The surface this binder covers is mostly helical, with small nonpolar side chains lying among charged ones and loops at its edges. It belongs to a UPF0758 domain-containing protein from Micrococcaceae.

Target sequence: MREHTSIAQMSIGDRPRERLLSVGIRRLRDVEVLAVIIGSGIRSCSSVELAARILHRTSGAAGLAEASLEQLLEVDGVGPALAMRIVAGSELSRRAARRAKG

The starting design is a helical minibinder of 86 residues: SLFRELLRDMREIAEKLEREGARMSAKQKVDGVLLVLATVIQVVNEGASPEEKRRILALLREIRRRLPPGSEARREAEETIRFVEA

This is the structural model for those sequences.
Amino acid sequence: MREHTSIAQMSIGDRPRERLLSVGIRRLRDVEVLAVIIGSGIRSCSSVELAARILHRTSGAAGLAEASLEQLLEVDGVGPALAMRIVAGSELSRRAARRAKG
Amino acid sequence: SLFRELLRDMREIAEKLEREGARMSAKQKVDGVLLVLATVIQVVNEGASPEEKRRILALLREIRRRLPPGSEARREAEETIRFVEA
Repeated sequence: MREHTSIAQMSIGDRPRERLLSVGIRRLRDVEVLAVIIGSGIRSCSSVELAARILHRTSGAAGLAEASLEQLLEVDGVGPALAMRIVAGSELSRRAARRAKG
Repeated sequence: SLFRELLRDMREIAEKLEREGARMSAKQKVDGVLLVLATVIQVVNEGASPEEKRRILALLREIRRRLPPGSEARREAEETIRFVEA
């Protein structure tokens, strides 16, 4: 039922969760990792496409880690629940990284 | 390698824009181009060499040229070019 055809038949697929299980988290692109966090896409775009919008707006994963709730809400397709999930996940990762560095 | 996969993806999108761009909606162009641009940002952030950046820039400029002037997709490509050059 895929009437939405991406602009290119790229090596990145629309099934990041299946790729995660088959090749492991470290082999996924940043877009695919974020797509797993997003879960389901929205009617107008897949989770991978939505992840690409977000990561482009934040200039990559490092920028995503610094993104405010307000900044994320400006991205088309990002609602409050997703924005809050991302910010909370980023904060937990920040805390873990600070403890690992000691 | 992610860099070689990226170059292949960038060539594919440039070719698709050349071949089918007139039939694609503005949204299709933005969403498709952003998939590639997000990976460019990742490759650069992971430490792309100057040679790798030159090859990425060449393909970004080809993609930009094939996008309509004033379009969102073209502006996104232009922003990414500046990101790589910075």

Every structure and outcome here is a computed prediction, and none comes from an experiment. Each mutant is built on the running best, and the mutated residues are always the binder's.

Q: Glu12 and Val36 graze target Met10, and Phe83 grazes target Ser59. If we introduce Glu12Asp, Val36Asp and Phe83Leu, should we expect the binder to improve?

A: No, expect a steep decline. The mutant has no reliable bound pose. A charge in place of nonpolar Val36 may disturb helix 2, though the mutations cannot be judged separately.

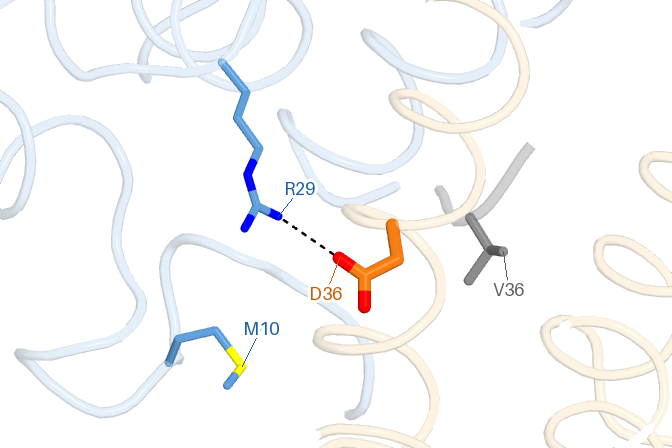
Val36Asp near target Met10 and Arg29, with the old side chain gray, the new one orange and target residues blue. The close-ups each come from a single predicted structure, whose polar contacts are dashed; the text follows the consensus of the predictions, so the two can differ.

Q: Asp9 forms a salt bridge with target Arg29, Lys27 hydrogen-bonds to the backbone of target Ser44, and Glu76 hydrogen-bonds to target His56. Are Asp9Ile, Lys27Tyr and Glu76Asn together harmful or helpful?

A: Very harmful, by prediction. No convincing complex emerges. Isoleucine cannot pair with arginine as aspartate does, which is one plausible cost.

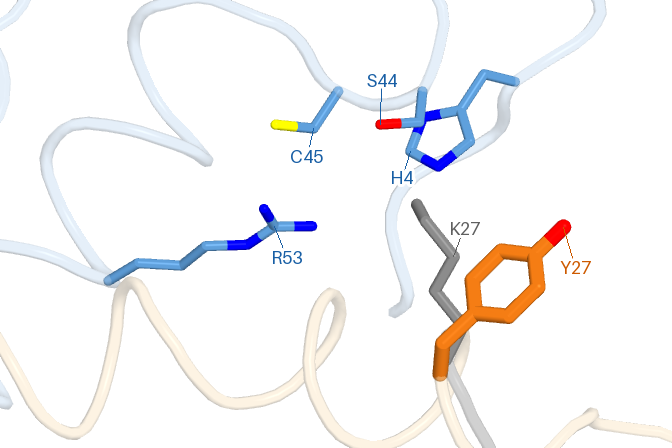
Lys27Tyr, overlaid on the earlier design's pose, near target Ser44, Cys45 and Arg53.

Q: On helix 2, Ile41 rests against target His56 and Ser59, and Gln42 hydrogen-bonds to target Asp30. Which better describes the mutant with Ile41Ala and Gln42Met: stronger than the running best, or weaker?

A: Much weaker in the model, which cannot place it with confidence. Alanine probably gives up packing, and methionine lacks glutamine's hydrogen-bonding amide.

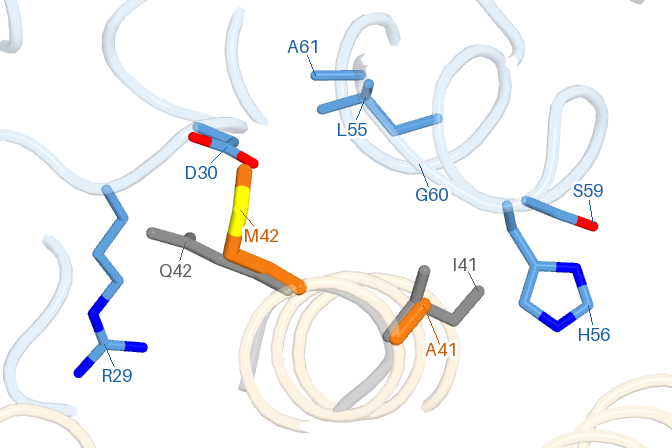
Gln42Met and Ile41Ala, overlaid on the earlier design's pose, near target Asp30, His56 and Ser59.

Q: Lys27 contacts target Ser44, Leu35 lies against target Val48 and Glu49, and Gln42 bonds to target Asp30. Where does the mutant with Lys27Arg, Leu35Ile and Gln42Glu stand relative to the running best?

A: Ahead in predicted binding, so all three mutations carry forward. Ile35 nestles against target Ala8, Val48 and Ala52, a nonpolar patch that may suit its branched shape. Glu42 meets target Arg29 and keeps the bond to the backbone of target Asp30, despite their like charges. Arg27 loses touch with target Ser44. No single mutation can take the credit.

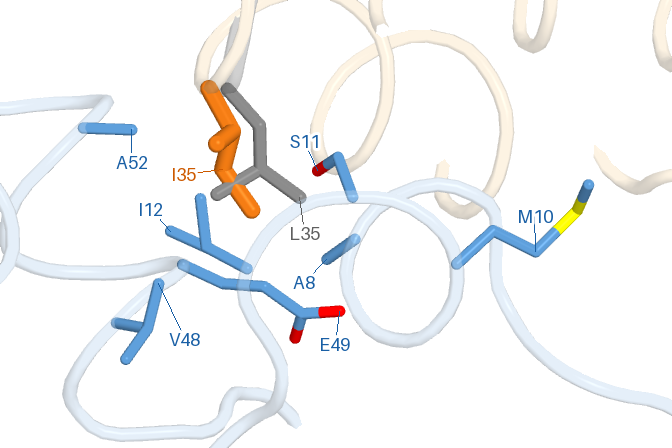
Leu35Ile among target Ala8, Val48, Glu49 and Ala52.

Q: Asp9 touches target Ser11 and pairs with target Arg29, while Phe83 skims target Ser59. Do Asp9Asn and Phe83Leu do anything to binding at all?

A: Yes, they are predicted to weaken it greatly, leaving no dependable pose. Asparagine keeps aspartate's shape without its charge, which suggests that the salt bridge matters, although Phe83Leu could also contribute.

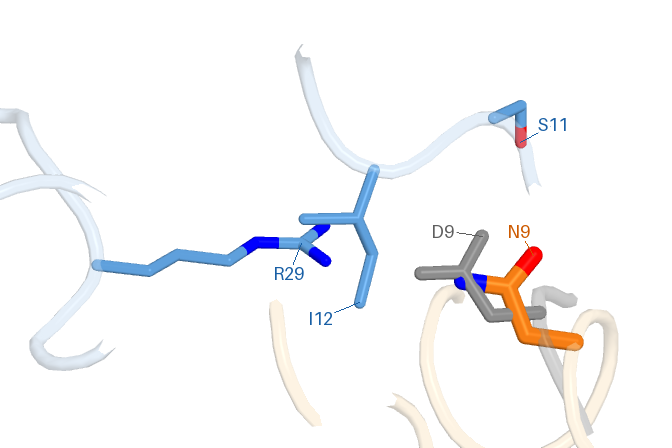
Asp9Asn beside target Ser11, Ile12 and Arg29.

Q: Lys16 leans on target Ile7, Ile35 occupies the nonpolar patch, and Glu42 meets target Arg29 and Asp30. If we introduce Lys16Thr, Ile35Asn and Glu42His, should we expect improvement?

A: No, expect a large decline. The binder's placement becomes uncertain. A polar amide probably suits the patch around target Val48 poorly, and histidine may not reproduce the backbone bond made by Glu42.

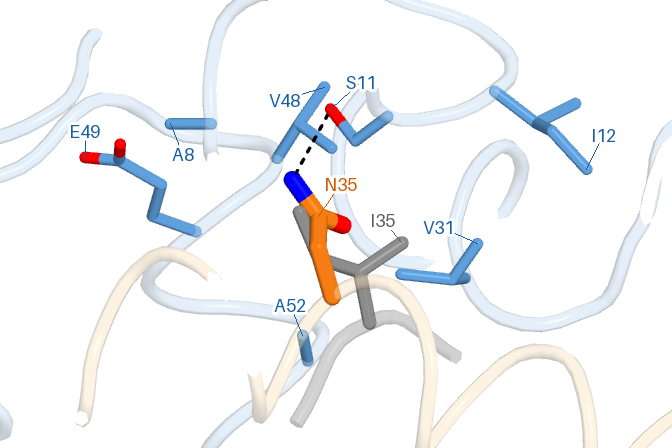
Ile35Asn among target Ala8, Val48 and Ala52.

Q: Asp31 forms a salt bridge with target Arg53 but also presses against target Glu49, and Leu37 touches target His56. Is Asp31Ser with Leu37Gly harmful or helpful?

A: Very helpful, according to the prediction, and this becomes the running best. The pose shifts: Ser31 sits against target Glu49, Arg27 gains a salt bridge to that same glutamate, and Gly37 hardly reaches target His56. The binder's Leu34 backbone now bonds to target His56 and its Ala38 meets target Val31, while its Ile35 and Glu76 lose some contacts. Removing a negative charge beside a glutamate plausibly helps, but the room left by glycine may matter too.

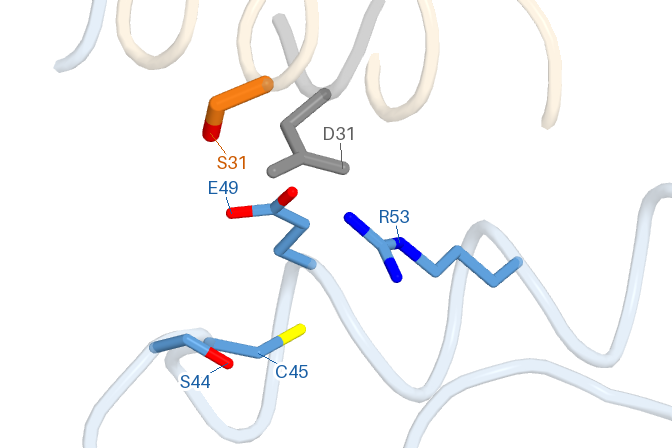
Asp31Ser near target Glu49 and Arg53.

Q: On helix 1, Glu5 and Asp9 both pair with target Arg29, and Asp9 also bonds to target Ser11. Phe83 brushes target Ser59. Do Glu5Asp, Asp9Val and Phe83Leu make a stronger binder or a weaker one?

A: A far weaker one is predicted, with no trustworthy pose. Valine removes one negative charge and aspartate shortens the reach of the other, probably loosening the hold on the arginine.

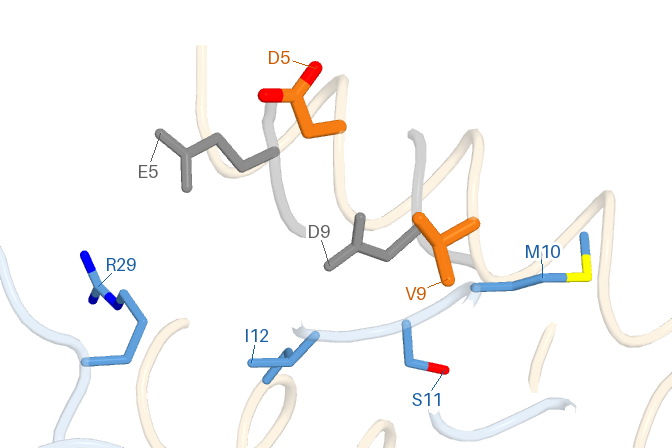
Asp9Val and Glu5Asp near target Ser11 and Arg29.

Q: Glu5 pairs with target Arg29, Glu20 grazes target His4 and Thr5, and Glu42 bonds to the backbone of target Asp30. Where do Glu5Lys, Glu20Leu and Glu42Asp leave the binder relative to the running best?

A: Far behind, as modelled, and without a settled pose. Lysine would be expected to repel the arginine, and aspartate may be too short to keep the backbone bond.

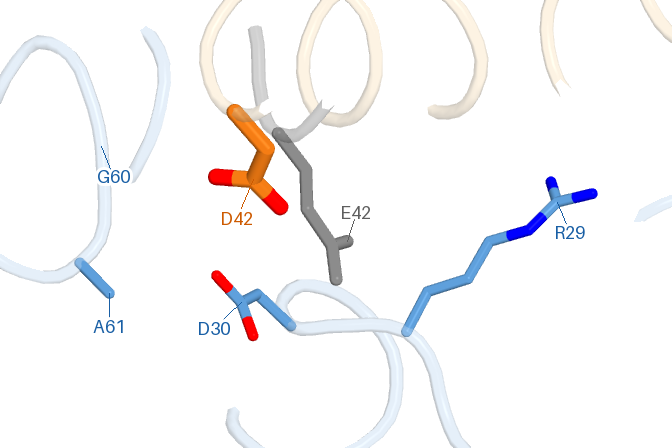
Glu42Asp beside target Arg29 and Asp30.

Q: Arg19 has no lasting target contact, Glu20 skims target His4 and Thr5, and Arg27 links the backbone of target Ser44 with target Glu49. Do Arg19Val, Glu20Ile and Arg27Tyr affect binding at all?

A: Yes, they weaken predicted binding. Val19 and Ile20 make no consistent contact. Tyr27 hydrogen-bonds to target Glu49 and lies against it, but the salt bridge and the link to the loop are gone, which may explain the decline.

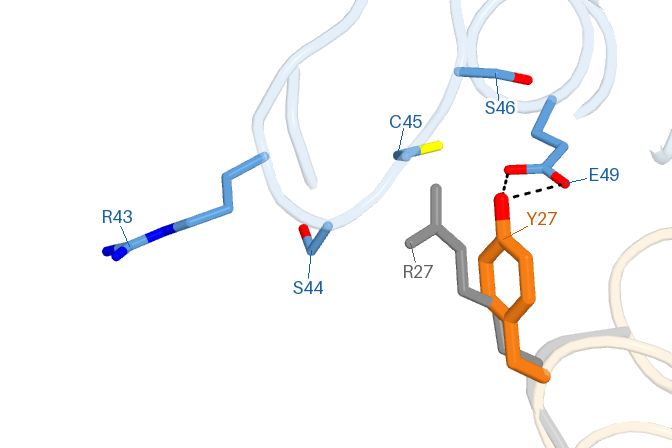
Arg27Tyr near target Ser44, Cys45 and Glu49.

Q: Leu2 lies against target Arg29, and Glu76 now only brushes target His56. If we introduce Leu2Lys and Glu76His, should we expect a better binder?

A: No, expect a decline. Lys2 has no stable contact and His76 only grazes target Arg53 and His56, though binder Ile13 picks up target Ala8. Trading nonpolar packing for a positive charge near an arginine is a likely cost.

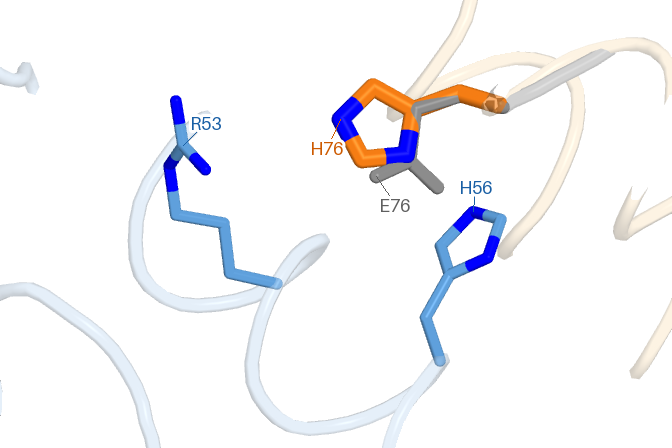
Glu76His near target Arg53 and His56.

Q: Binder Lys29 makes no regular contact, Ala38 fits against target Val31, Ala52 and Leu55, and Thr39 hydrogen-bonds to target Arg29. Are Lys29Gln, Ala38Val and Thr39Asn harmful or helpful?

A: Severely harmful, the model suggests. Gln29 stays out of contact, Val38 presses on the same patch and on target His56, and Asn39 loses the hydrogen bond. Binder Leu34 also loses its backbone bond to target His56. Valine's extra bulk may prop the helix away from the surface, compounding the loss at position 39.

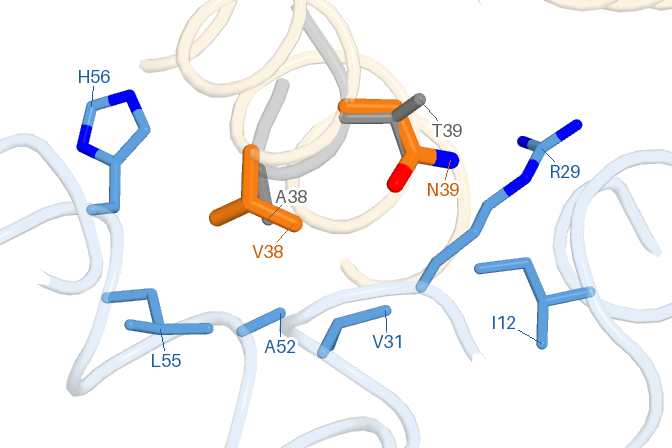
Ala38Val and Thr39Asn near target Arg29, Val31, Ala52 and His56.

Q: Glu12 lightly touches target Met10, while Glu42 and Asn45 bond to the backbones of target Asp30 and Ser59, respectively. Is the mutant with Glu12Leu, Glu42Asp and Asn45Leu stronger or weaker than the running best?

A: Much weaker, by computation, with no credible bound arrangement. Leucine's side chain cannot hydrogen-bond and aspartate has less reach than glutamate, so this end of helix 2 may come unfastened.

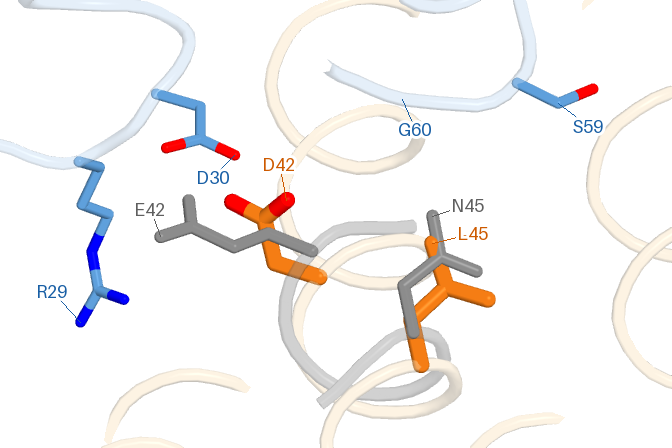
Glu42Asp and Asn45Leu near target Asp30 and Ser59.

Q: Leu2 rests on target Arg29, Val30 grazes target Glu49, and Asn45 bonds to the backbone of target Ser59. Where does the mutant with Leu2Phe, Val30Leu and Asn45His stand?

A: Far behind the running best in predicted binding. Phe2 still rests on the arginine and Leu30 has no lasting contact. His45 merely brushes target Ser59, and binder Ala38 loses a backbone bond to target His56. The missing hydrogen bonds are a plausible cause.

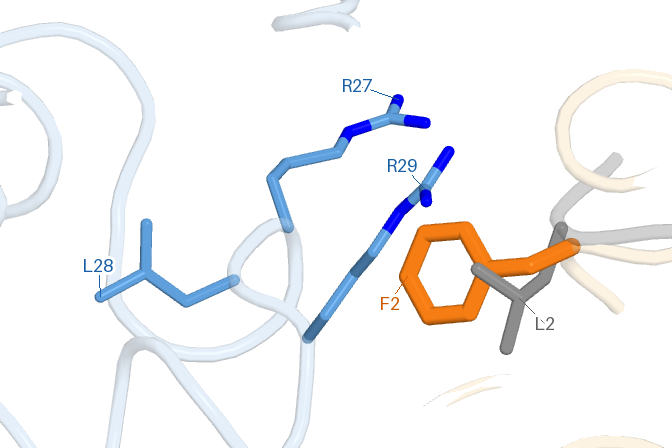
Leu2Phe beside target Arg27, Leu28 and Arg29.

Q: Val36 and Arg66 have no consistent target contact, and Thr80, on helix 4, skims target His56. Do Val36Leu, Arg66Lys and Thr80Asp do anything to binding?

A: Yes, they are predicted to strengthen it, and all three join the running best. Leu36 and Lys66 remain out of contact, and Asp80 only skims the histidine. Elsewhere, binder Ser31 gains a hydrogen bond to target Glu49 and binder Ile35 settles against that residue, while binder Leu34 and Ala38 shed some contacts. The contacts do not clearly explain this gain.

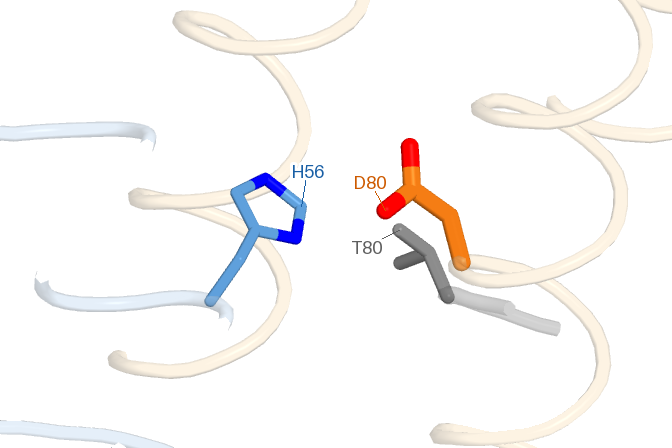
Thr80Asp near target His56.

Q: On helix 1, Ile13 now has no regular contact, and Lys16 just reaches target Ala8. If we introduce Ile13Phe and Lys16Tyr, should we expect improvement?

A: No, expect a decline. Phe13 and binder Leu36 both come to rest on target Ile7, while Tyr16 finds no steady partner. The contacts offer no clear reason, and they show that added packing need not improve a design.

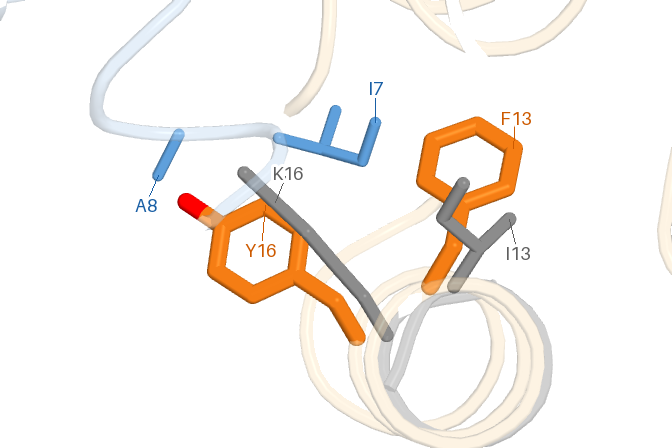
Ile13Phe and Lys16Tyr near target Ile7 and Ala8.

Q: Leu34 lies against target His56 and bonds to it through the backbone, while Glu42 holds the backbone of target Asp30. Is Leu34Glu with Glu42Ser harmful or helpful?

A: Very harmful in the prediction, which yields no reliable complex. Glutamate puts a charge where a nonpolar side chain packs, and serine is probably too short to stand in for Glu42.

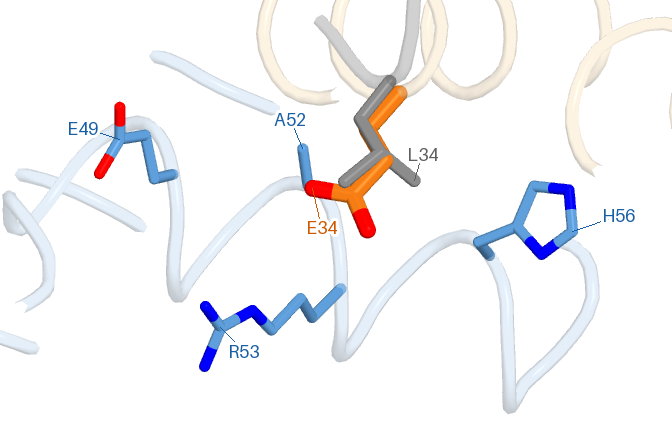
Leu34Glu among target Glu49, Ala52, Arg53 and His56.

Q: Ile41 sits against target His56 and Ser59, and Asn45 bonds to that serine's backbone. Which describes the mutant with Ile41Glu and Asn45His: a stronger binder or a weaker one?

A: A much weaker one, as computed. Glu41 bonds to the backbone of target Gly60 but leaves target His56, and His45 loses asparagine's bond. Binder Ala38 also parts from target Val31 and Ala52, suggesting that helix 2 sits less snugly.

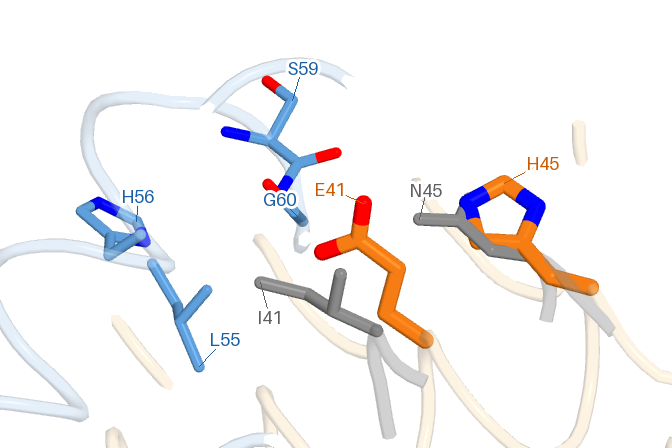
Ile41Glu and Asn45His near target His56, Ser59 and Gly60.

Q: Ile35 touches target Val48 and Glu49, Ala38 touches target Val31 and Ala52, and Ile41 touches target His56 and Ser59. Where do Ile35Leu, Ala38Ser and Ile41Leu put the binder relative to the running best?

A: Far behind, the model predicts. Leu35 keeps only target Val48, Ser38 keeps only target Val31, and Leu41 trades target His56 for target Leu55. Altered branching and a hydroxyl on a nonpolar patch may together spoil a close fit.

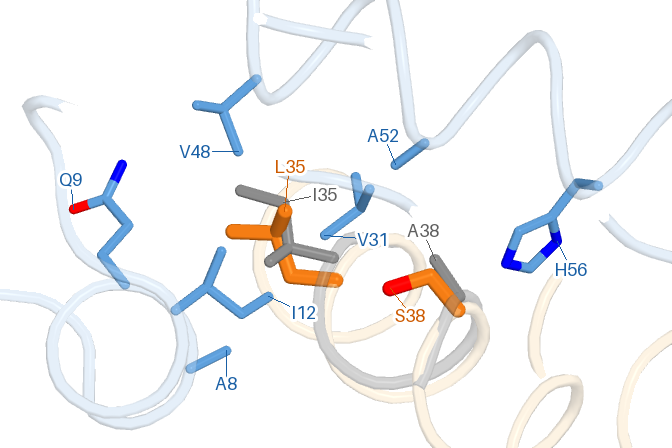
Ile35Leu and Ala38Ser near target Val31, Val48 and Ala52.

The best design overall carries Lys27Arg, Asp31Ser, Leu35Ile, Val36Leu, Leu37Gly, Gln42Glu, Arg66Lys and Thr80Asp. It is predicted to bind far better than the start, with a confidently modelled interface.

Final sequence: SLFRELLRDMREIAEKLEREGARMSARQKVSGVLILGATVIEVVNEGASPEEKRRILALLREIRRKLPPGSEARREAEEDIRFVEA

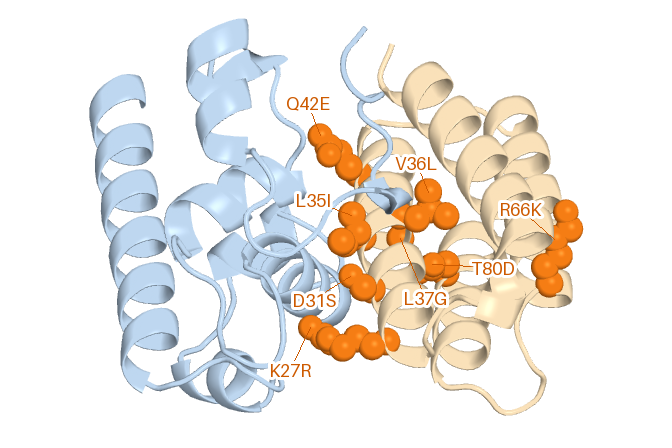
The whole final complex, with the target pale blue, the binder pale orange and the side chains that differ from the start as orange spheres.

The predictions favor a binder whose helix 2 carries most of the interface, although every mutant combines mutations, so each preference is an inference. The middle of that helix calls for closely fitted nonpolar side chains: Leu34 and Ile41 against target His56, Ile35 against target Val48, and a small Ala38 against target Val31 and Ala52. Polar side chains fasten it, with Thr39 bonding to target Arg29, Glu42 to the backbone of target Asp30, and Asn45 to the backbone of target Ser59.

Around target Glu49, the predictions favor a positive Arg27 and a small, neutral Ser31, the latter tested only together with Gly37. Around target Arg29, they favor the acidic Glu5 and Asp9 of helix 1, with nonpolar Leu2 alongside. They disfavor removing or reversing those negative charges, putting polar or charged groups at binder positions 34, 35, 38 or 41, enlarging Ala38, shortening Glu42, and replacing Asn45 with a side chain that loses its hydrogen bond.